# Reshaping a minibinder against a DUF7572 protein

The target is a DUF7572 domain-containing protein from Actinomycetes: MNTATLVRDLHWVNDAKLYRLDPPIGLPTGETVEHVVISIGPLTNGDHGTLVVAADEHGEVTSWTPLAAIEANTHDEAIALLGYGARS

The starting design is an 89-residue minibinder: MKLKKVKTFELELESDEGYYTGEMEAYEDENGKLFLPATIEKKSKKTSLTELAKLVEDKVREYYSKDKPITVFIFPDGENLRVIVLVEE

The predicted pose of the binder on its target:
């Protein structure tokens, strides 16, 4: 079962939240990403844009190349689109 | 996601509340979506993240299109700010 656990709310401008992923995401380099920051911001057309970036367990971003840019209106929706189930 | 760099341009953004400098890169993915990362140095004592986001959005629209949906993501990055702009089709 693929689960994403909310670690904490980062309280940044774009509603950034830190999640721990189980299992981690595997990268083509052989590296794995266990933590991500998911940020959701309003697009100027009224929809929402979502950015997923790799992070460490403390919420520090480890790569600014996005893992995903998706259209999601909530963090739970973004998690589901990544193939994970939310766990609080 | 595969990103191809298509442009680099300098940012110099000034408002009543702040003065910001940086270099923005523009990347395009395989679907034509643009990602524009920048590291922004704050040059004044005050910061308004909302105003910075608007200044960055306005600057990006000078280069790409005033009609496309844009959002600006702003992250803390030590003493700097990391900005990523998403431009949708």
């Amino acid at each position: 079962m693929n689960t994403a656990t909310l670690v904490r709310d980062l309280h940044w401008v774009n509603d950034a939240k830190l999640y721990r992923l189980d299992p981690p995401i595997g990268l083509p380099t052989g590296e794995t990403v266990e933590h991500v920051v998911i940020s959701i911001g309003p697009l100027t057309n009224g929809d929402h844009g979502t950015l997923v970036v790799a992070a460490d367990e403390h919420g520090e971003v480890t790569s600014w190349t996005p893992l995903a840019a998706i259209e999601a209106n909530t963090h739970d929706e973004a998690i589901a689109l990544l193939g994970y189930g939310a766990r609080s | 996601m595969k990103l191809k760099k298509v442009k680099t341009f300098e940012l110099e953004l000034e408002s009543d509340e702040g003065y910001y400098t940086g270099e923005m890169e523009a990347y395009e993915d395989e679907n034509g979506k643009l990602f524009l990362p920048a590291t922004i140095e704050k040059k004044s004592k005050k910061t308004s993240l909302t105003e910075l986001a608007k200044l960055v959005e306005d600057k990006v629209r000078e280069y790409y299109s005033k009609d496309k949906p844009i959002t600006v993501f702003i992250f803390p990055d030590g003493e700097n700010l990391r900005v990523i702009v998403l431009v949708e089709e």

The site spans target strands bearing S39, L43, L51 and A69, bordered by loops that carry W12 to N14, T44 and N45, and W64 to P66. The binder meets it mainly through strands 3 to 5 and helix 1.

All structures and binding effects here are computed predictions, not experimental measurements. Each round applies changes to the current lead, the best design up to that point, and is judged against it. Changed residues always belong to the binder.

## The central face of the sheet

Round 1 combines I70V, F73V, P76K and R82K. The I70 backbone hydrogen-bonds to target T44, F73 covers a target patch including N14, S39 and L51, and P76 and R82 rest on target W12 and W64, respectively. Predicted affinity is lower, and no reliable binding mode emerges. Shrinking F73 may leave a gap, though any of the four changes could be responsible.

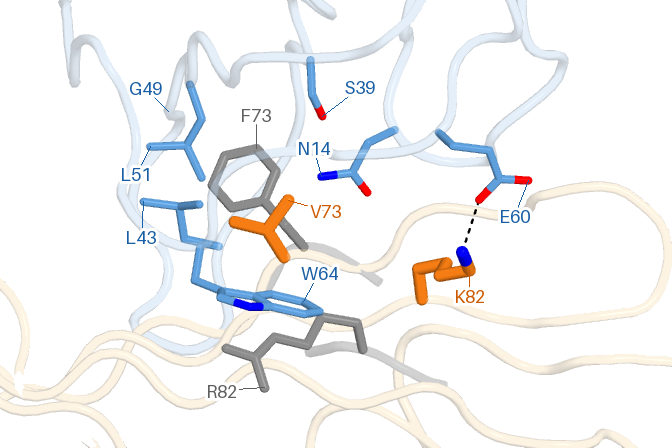
F73V and R82K are shown with target N14, S39, L51 and W64, with old side chains gray, new ones orange and target residues blue. Throughout, dashed lines are the polar contacts of just the one model drawn; the discussion ignores those that don't recur across predictions.

Round 2 tests L86F on strand 5, where leucine grazes target G49 and A69. The modelled interface deteriorates, leaving the binder's placement uncertain. The rigid ring may need more room than this spot offers.

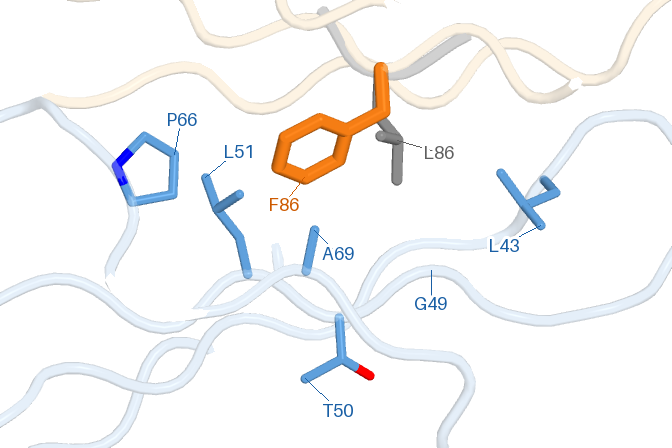
L86F is overlaid on the earlier design's pose, near target G49, L51 and A69.

In round 3, F35Q replaces a strand 3 ring lying against target L51, P66 and A69. Predicted affinity is lower. The new contacts cannot be trusted, but polar glutamine is probably a poor partner for these nonpolar residues.

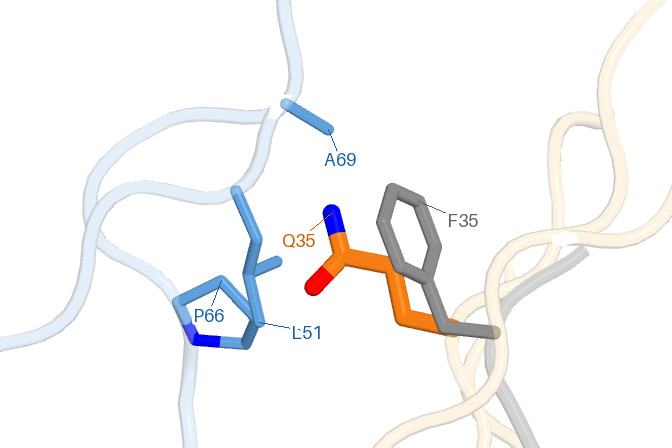
F35Q is shown beside target L51, P66 and A69.

Round 4 replaces the same ring through F35T and adds P76F at the proline touching target W12. The modelled interface deteriorates, with no dependable arrangement. This fits a need for nonpolar bulk at position 35, although P76F may contribute.

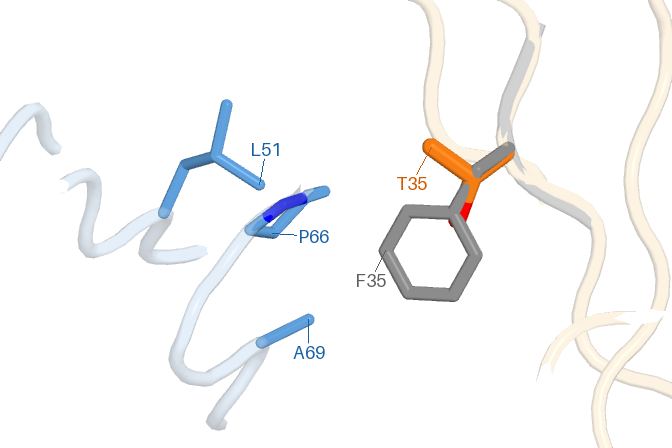
F35T is overlaid on the earlier design's pose, with target L51, P66 and A69.

Round 5 brings N31E, E57K, T71K and L86K. N31 has no lasting target contact, E57 brushes target T44, and L86 skims target G49 and A69. T71 leans on target L43 and hydrogen-bonds to the P42 backbone. Predicted affinity is lower and the complex is poorly defined. Burying lysine charges near nonpolar residues is one plausible cost.

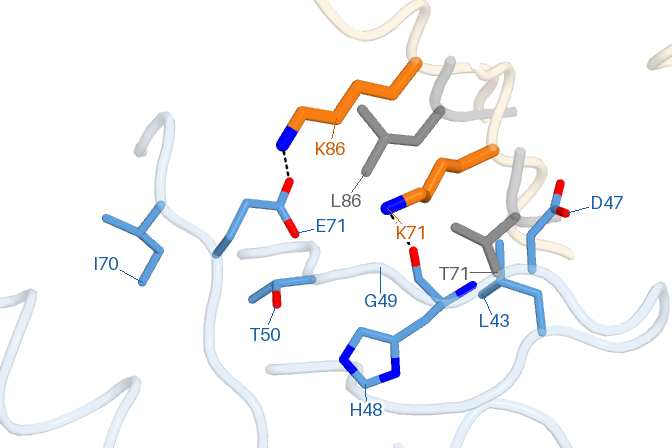
T71K and L86K appear with target L43, D47, G49 and E71.

Round 6 pairs T71Q, at that same threonine, with F75I, replacing a strand 4 ring set against target W12, S39, L51 and W64. The modelled interface deteriorates and yields no trustworthy contacts. Isoleucine may cover this broad patch less well, but its effect is not isolated.

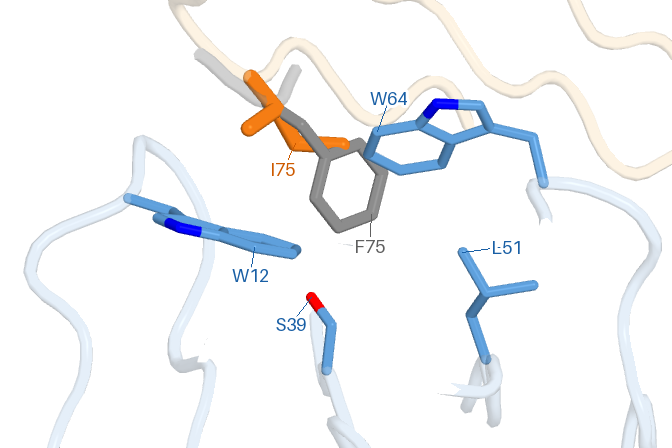
F75I is shown among target W12, S39, L51 and W64.

## The helix and strands 4 and 5

Round 7, still built on the starting design, introduces L49D, E57I and I74F. On the helix, L49 touches target V13 and E57 grazes target T44, while the I74 backbone hydrogen-bonds to target N14. The modelled interface improves, making this the current lead. D49 and I57 keep their predecessors' partners, and F74 only brushes target W12 and N14, without the hydrogen bond. These contacts do not explain the gain.

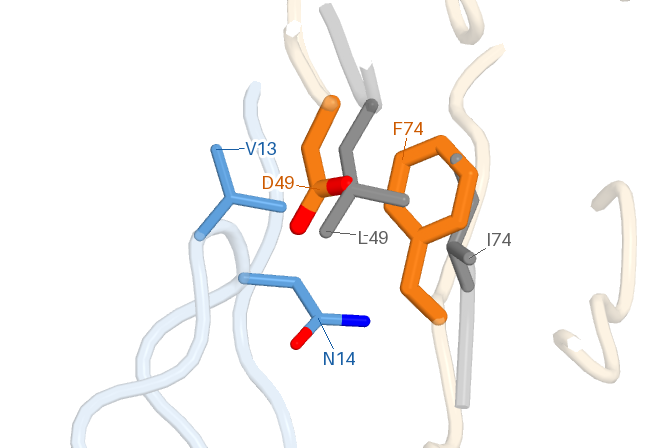
I74F and L49D are shown with target V13 and N14.

Round 8 makes the single change I84N on strand 5, where isoleucine nestles against target L51, W64 and P66. Predicted affinity is much lower, and the binder cannot be placed reliably. In this sequence, an amide apparently fails to compensate for the lost hydrophobic packing.

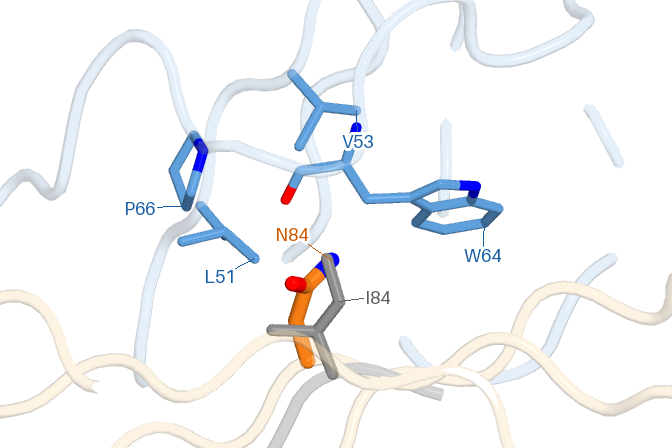
I84N appears with target L51, V53, W64 and P66.

Round 9 tries L3K, A26P, Y63K and F74I. L3 lightly touches target T65, F74 skims target W12 and N14, and the other two lack stable contacts. Predicted affinity is essentially unchanged, so the current lead stays. I74 regains the backbone bond to target N14, while some packing against target L51, V61 and W64 disappears. These effects may cancel, and a ring at position 74 seems dispensable.

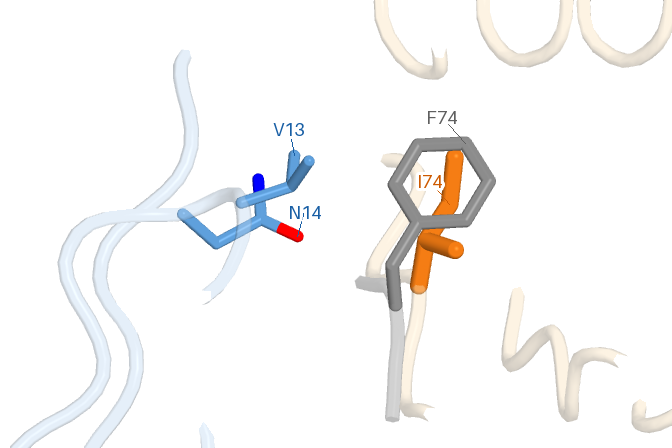
F74I is shown beside target V13 and N14.

Round 10 combines V6L, T50E, T71A and I84N. V6 and T50 do not engage the target, T71 meets target P42 and L43, and I84 lies against target L51, W64 and P66. Predicted affinity is higher, and all four changes are carried forward. A71 still touches target L43 but loses the bond to P42. N84 contacts target L51 and hydrogen-bonds to the W64 backbone, while binder L86 settles onto target A69.

The change that was so costly in round 8 is thus tolerated in different company. Perhaps the smaller A71 lets the sheet shift so that the amide finds a partner, though no variant tests this separately.

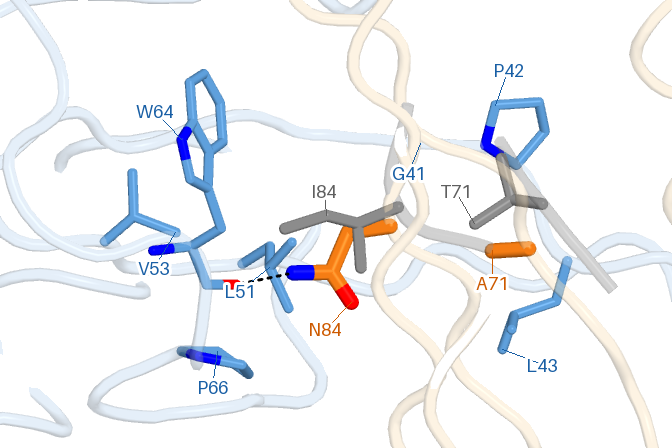
I84N and T71A are shown with target P42, L43, L51 and W64.

## The loops and the rim

Round 11 applies K33R, P69E and V72A. K33 hydrogen-bonds to the backbone of target A69, P69 rests against target L43 and N45, and V72 grazes target N14. The modelled interface deteriorates sharply, leaving no credible binding mode. Losing proline could loosen the approach to strand 4, although the other changes may also matter.

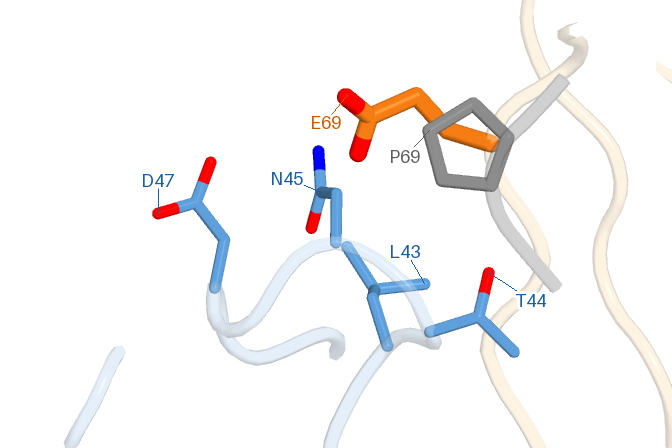
P69E is overlaid on the earlier design's pose, near target L43, T44, N45 and D47.

Round 12 tests S44G in a loop with no persistent target contact. Predicted affinity stays about level, and the change is not kept. Glycine also finds no partner. Elsewhere, binder F73 and F75 gain packing while M1, L3 and N84 lose contacts, possibly an even trade.

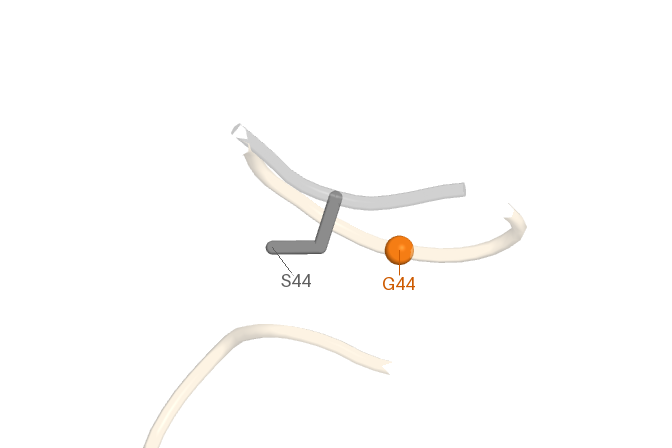
S44G is shown with no target residue close enough to draw.

Round 13 introduces L3D, K7N, A71K and R82H. L3, A71 and R82 touch target T65, L43 and W64, respectively, while K7 has no regular partner. Predicted affinity is far lower and the geometry is unresolved. As in round 5, lysine at position 71 is a suspect, since it may crowd target L43, but neither round isolates it.

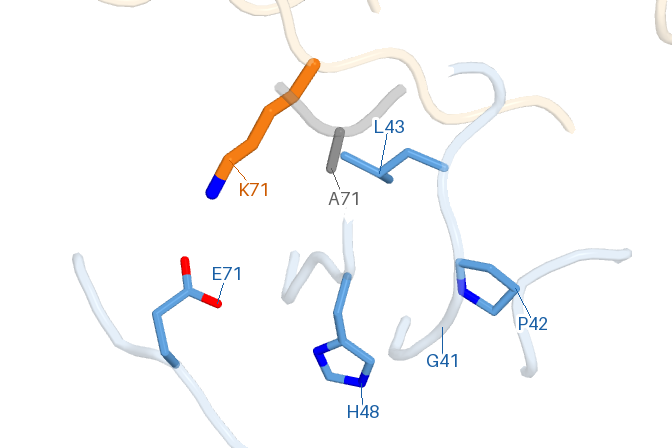
A71K appears with target G41, P42, L43 and H48.

In round 14, D77Q alters a strand 4 aspartate that just reaches target W64. The modelled interface improves, and Q77 joins the current lead. It brushes target E60 and V61, so removing a negative charge near E60 may help. Contacts around target W64 also rearrange: binder E25 and Y27 now pack against it, with E25 adding a hydrogen bond, while F75 and N84 let go of it. Binder K33 loses its bond to target A69.

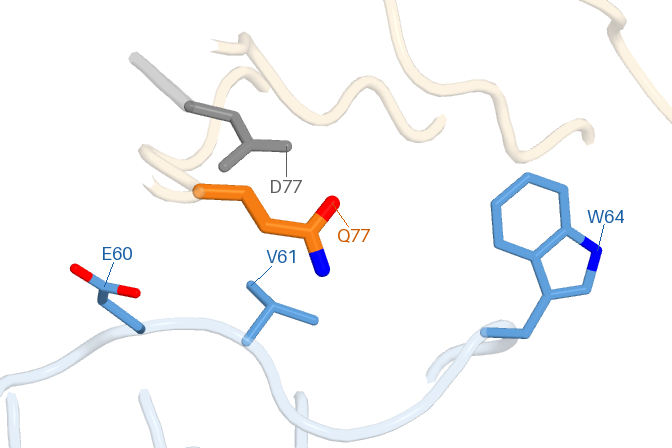
D77Q is shown with target E60, V61 and W64.

Round 15 pairs P69D with I70V. P69 sits against target L43 and N45, and I70 forms backbone hydrogen bonds with target T44. Predicted affinity is much lower, with no convincing placement. Valine can offer the same backbone bonds, so suspicion falls on replacing proline with an acid, as in round 11. However, I70V was also part of the loss in round 1.

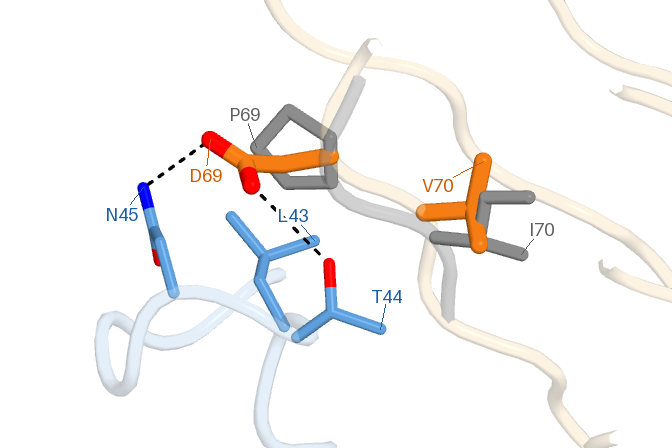
P69D and I70V appear beside target L43, T44 and N45.

Round 16 combines E41D on strand 3 with S44G, at positions that make no consistent target contact. The modelled interface improves, and both changes are kept. Neither new residue engages the target, but binder Y27 gains a hydrogen bond to target W64. The effect is presumably indirect. S44G alone was neutral in an earlier background, which hints at E41D or the pairing.

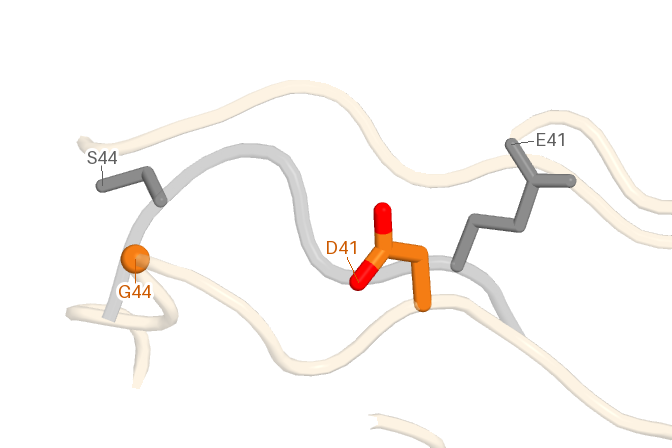
E41D and S44G are shown with no target residue near enough to include.

## Around target W64 and V13

Round 17 makes E25D, A71L, F75L and N84L. E25 hydrogen-bonds to target W64, A71 touches target L43, and N84 touches target L51. F75 fills a target patch formed by W12, V37, S39, L51, V53 and V61. The modelled interface deteriorates severely, and the new contacts cannot be assigned. Shorter reach at position 25, added bulk at 71 and the missing ring at 75 are all plausible causes.

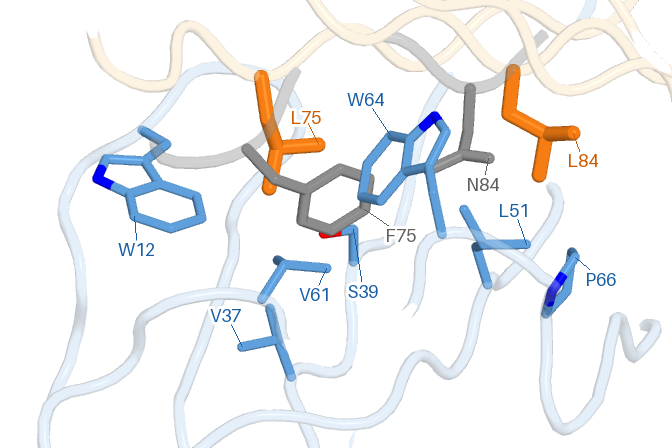
F75L and N84L are shown among target W12, V37, L51, V61 and W64.

Round 18 tries E10D, F35H, P37N and N84S. E10 has no steady partner, F35 covers target L51, P66 and A69, P37 meets target W64, and N84 meets target L51. Predicted affinity is lower. H35 and S84 only graze the old partners, N37 loses contact, and binder E25 and Y27 lose their hydrogen bonds to target W64. Reduced nonpolar packing probably outweighs the contacts gained by binder M1 and F73.

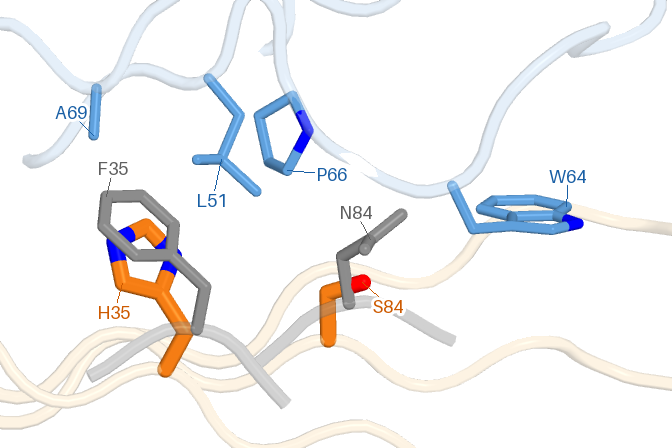
F35H and N84S appear with target L51, W64, P66 and A69.

Round 19 introduces K7F, E23L, A53K and S65P. Of the old residues, only E23 reaches the target, lightly touching W64. Predicted affinity is higher, and all four changes are kept. L23 still grazes target W64, and K53 on the helix now lies against target V13, although binder R61 loses its bond to target T44 and M1 and R82 shed some packing. Lysine's long hydrocarbon stem may usefully cover the valine, but the credit cannot be divided.

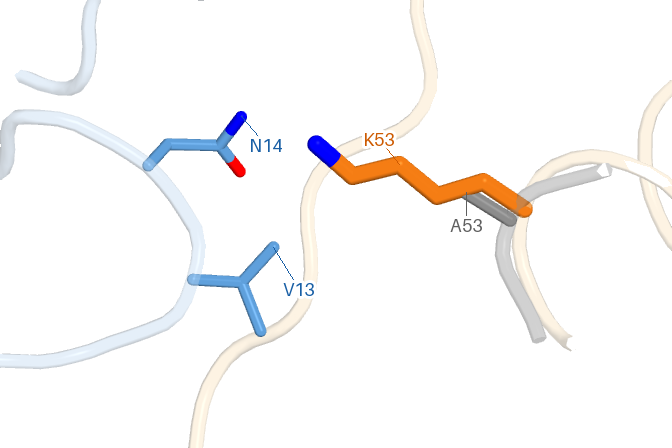
A53K is shown beside target V13 and N14.

## What the target wants from a binder

The best design comes from round 19 and also carries the changes of rounds 7, 10, 14 and 16. Its predicted affinity is much higher than that of the starting design, and its interface is modelled with confidence.

Its sequence is: MKLKKLFTFELELESDEGYYTGLMEAYEDENGKLFLPATIDKKGKKTSDEELKKLVIDKVREYYPKDKPIAVFFFPQGENLRVNVLVEE

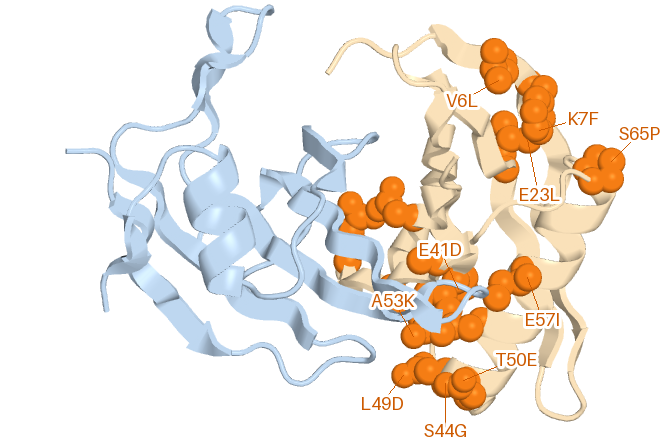
The whole final complex shows the target in pale blue and the binder in pale orange, with side chains that differ from the start as orange spheres.

The predictions favor an aromatic core around target L51. Binder F35 extends it toward target P66 and A69, F73 toward target N14 and S39 to G41, and F75 toward target W12, V37, V53 and V61. Beside this core, they favor proline at binder position 69, backbone hydrogen bonds from position 70 to target T44, and a small residue at 71 against target L43.

Target W64 is best served in these models by both packing and hydrogen bonds, supplied by binder E25, Y27, P37 and R82, with neutral glutamine preferred over aspartate at nearby position 77. Binder D49, K53 and F74 cover target V13, though their individual value is unproven. Position 84 depends on context, accepting asparagine only alongside other changes.

The predictions argue against polar replacements for binder F35 and a bulky ring at position 86. On the weaker evidence of combined changes, they also discourage shrinking F73 or F75, placing an acid at 69, and putting a large side chain at 71.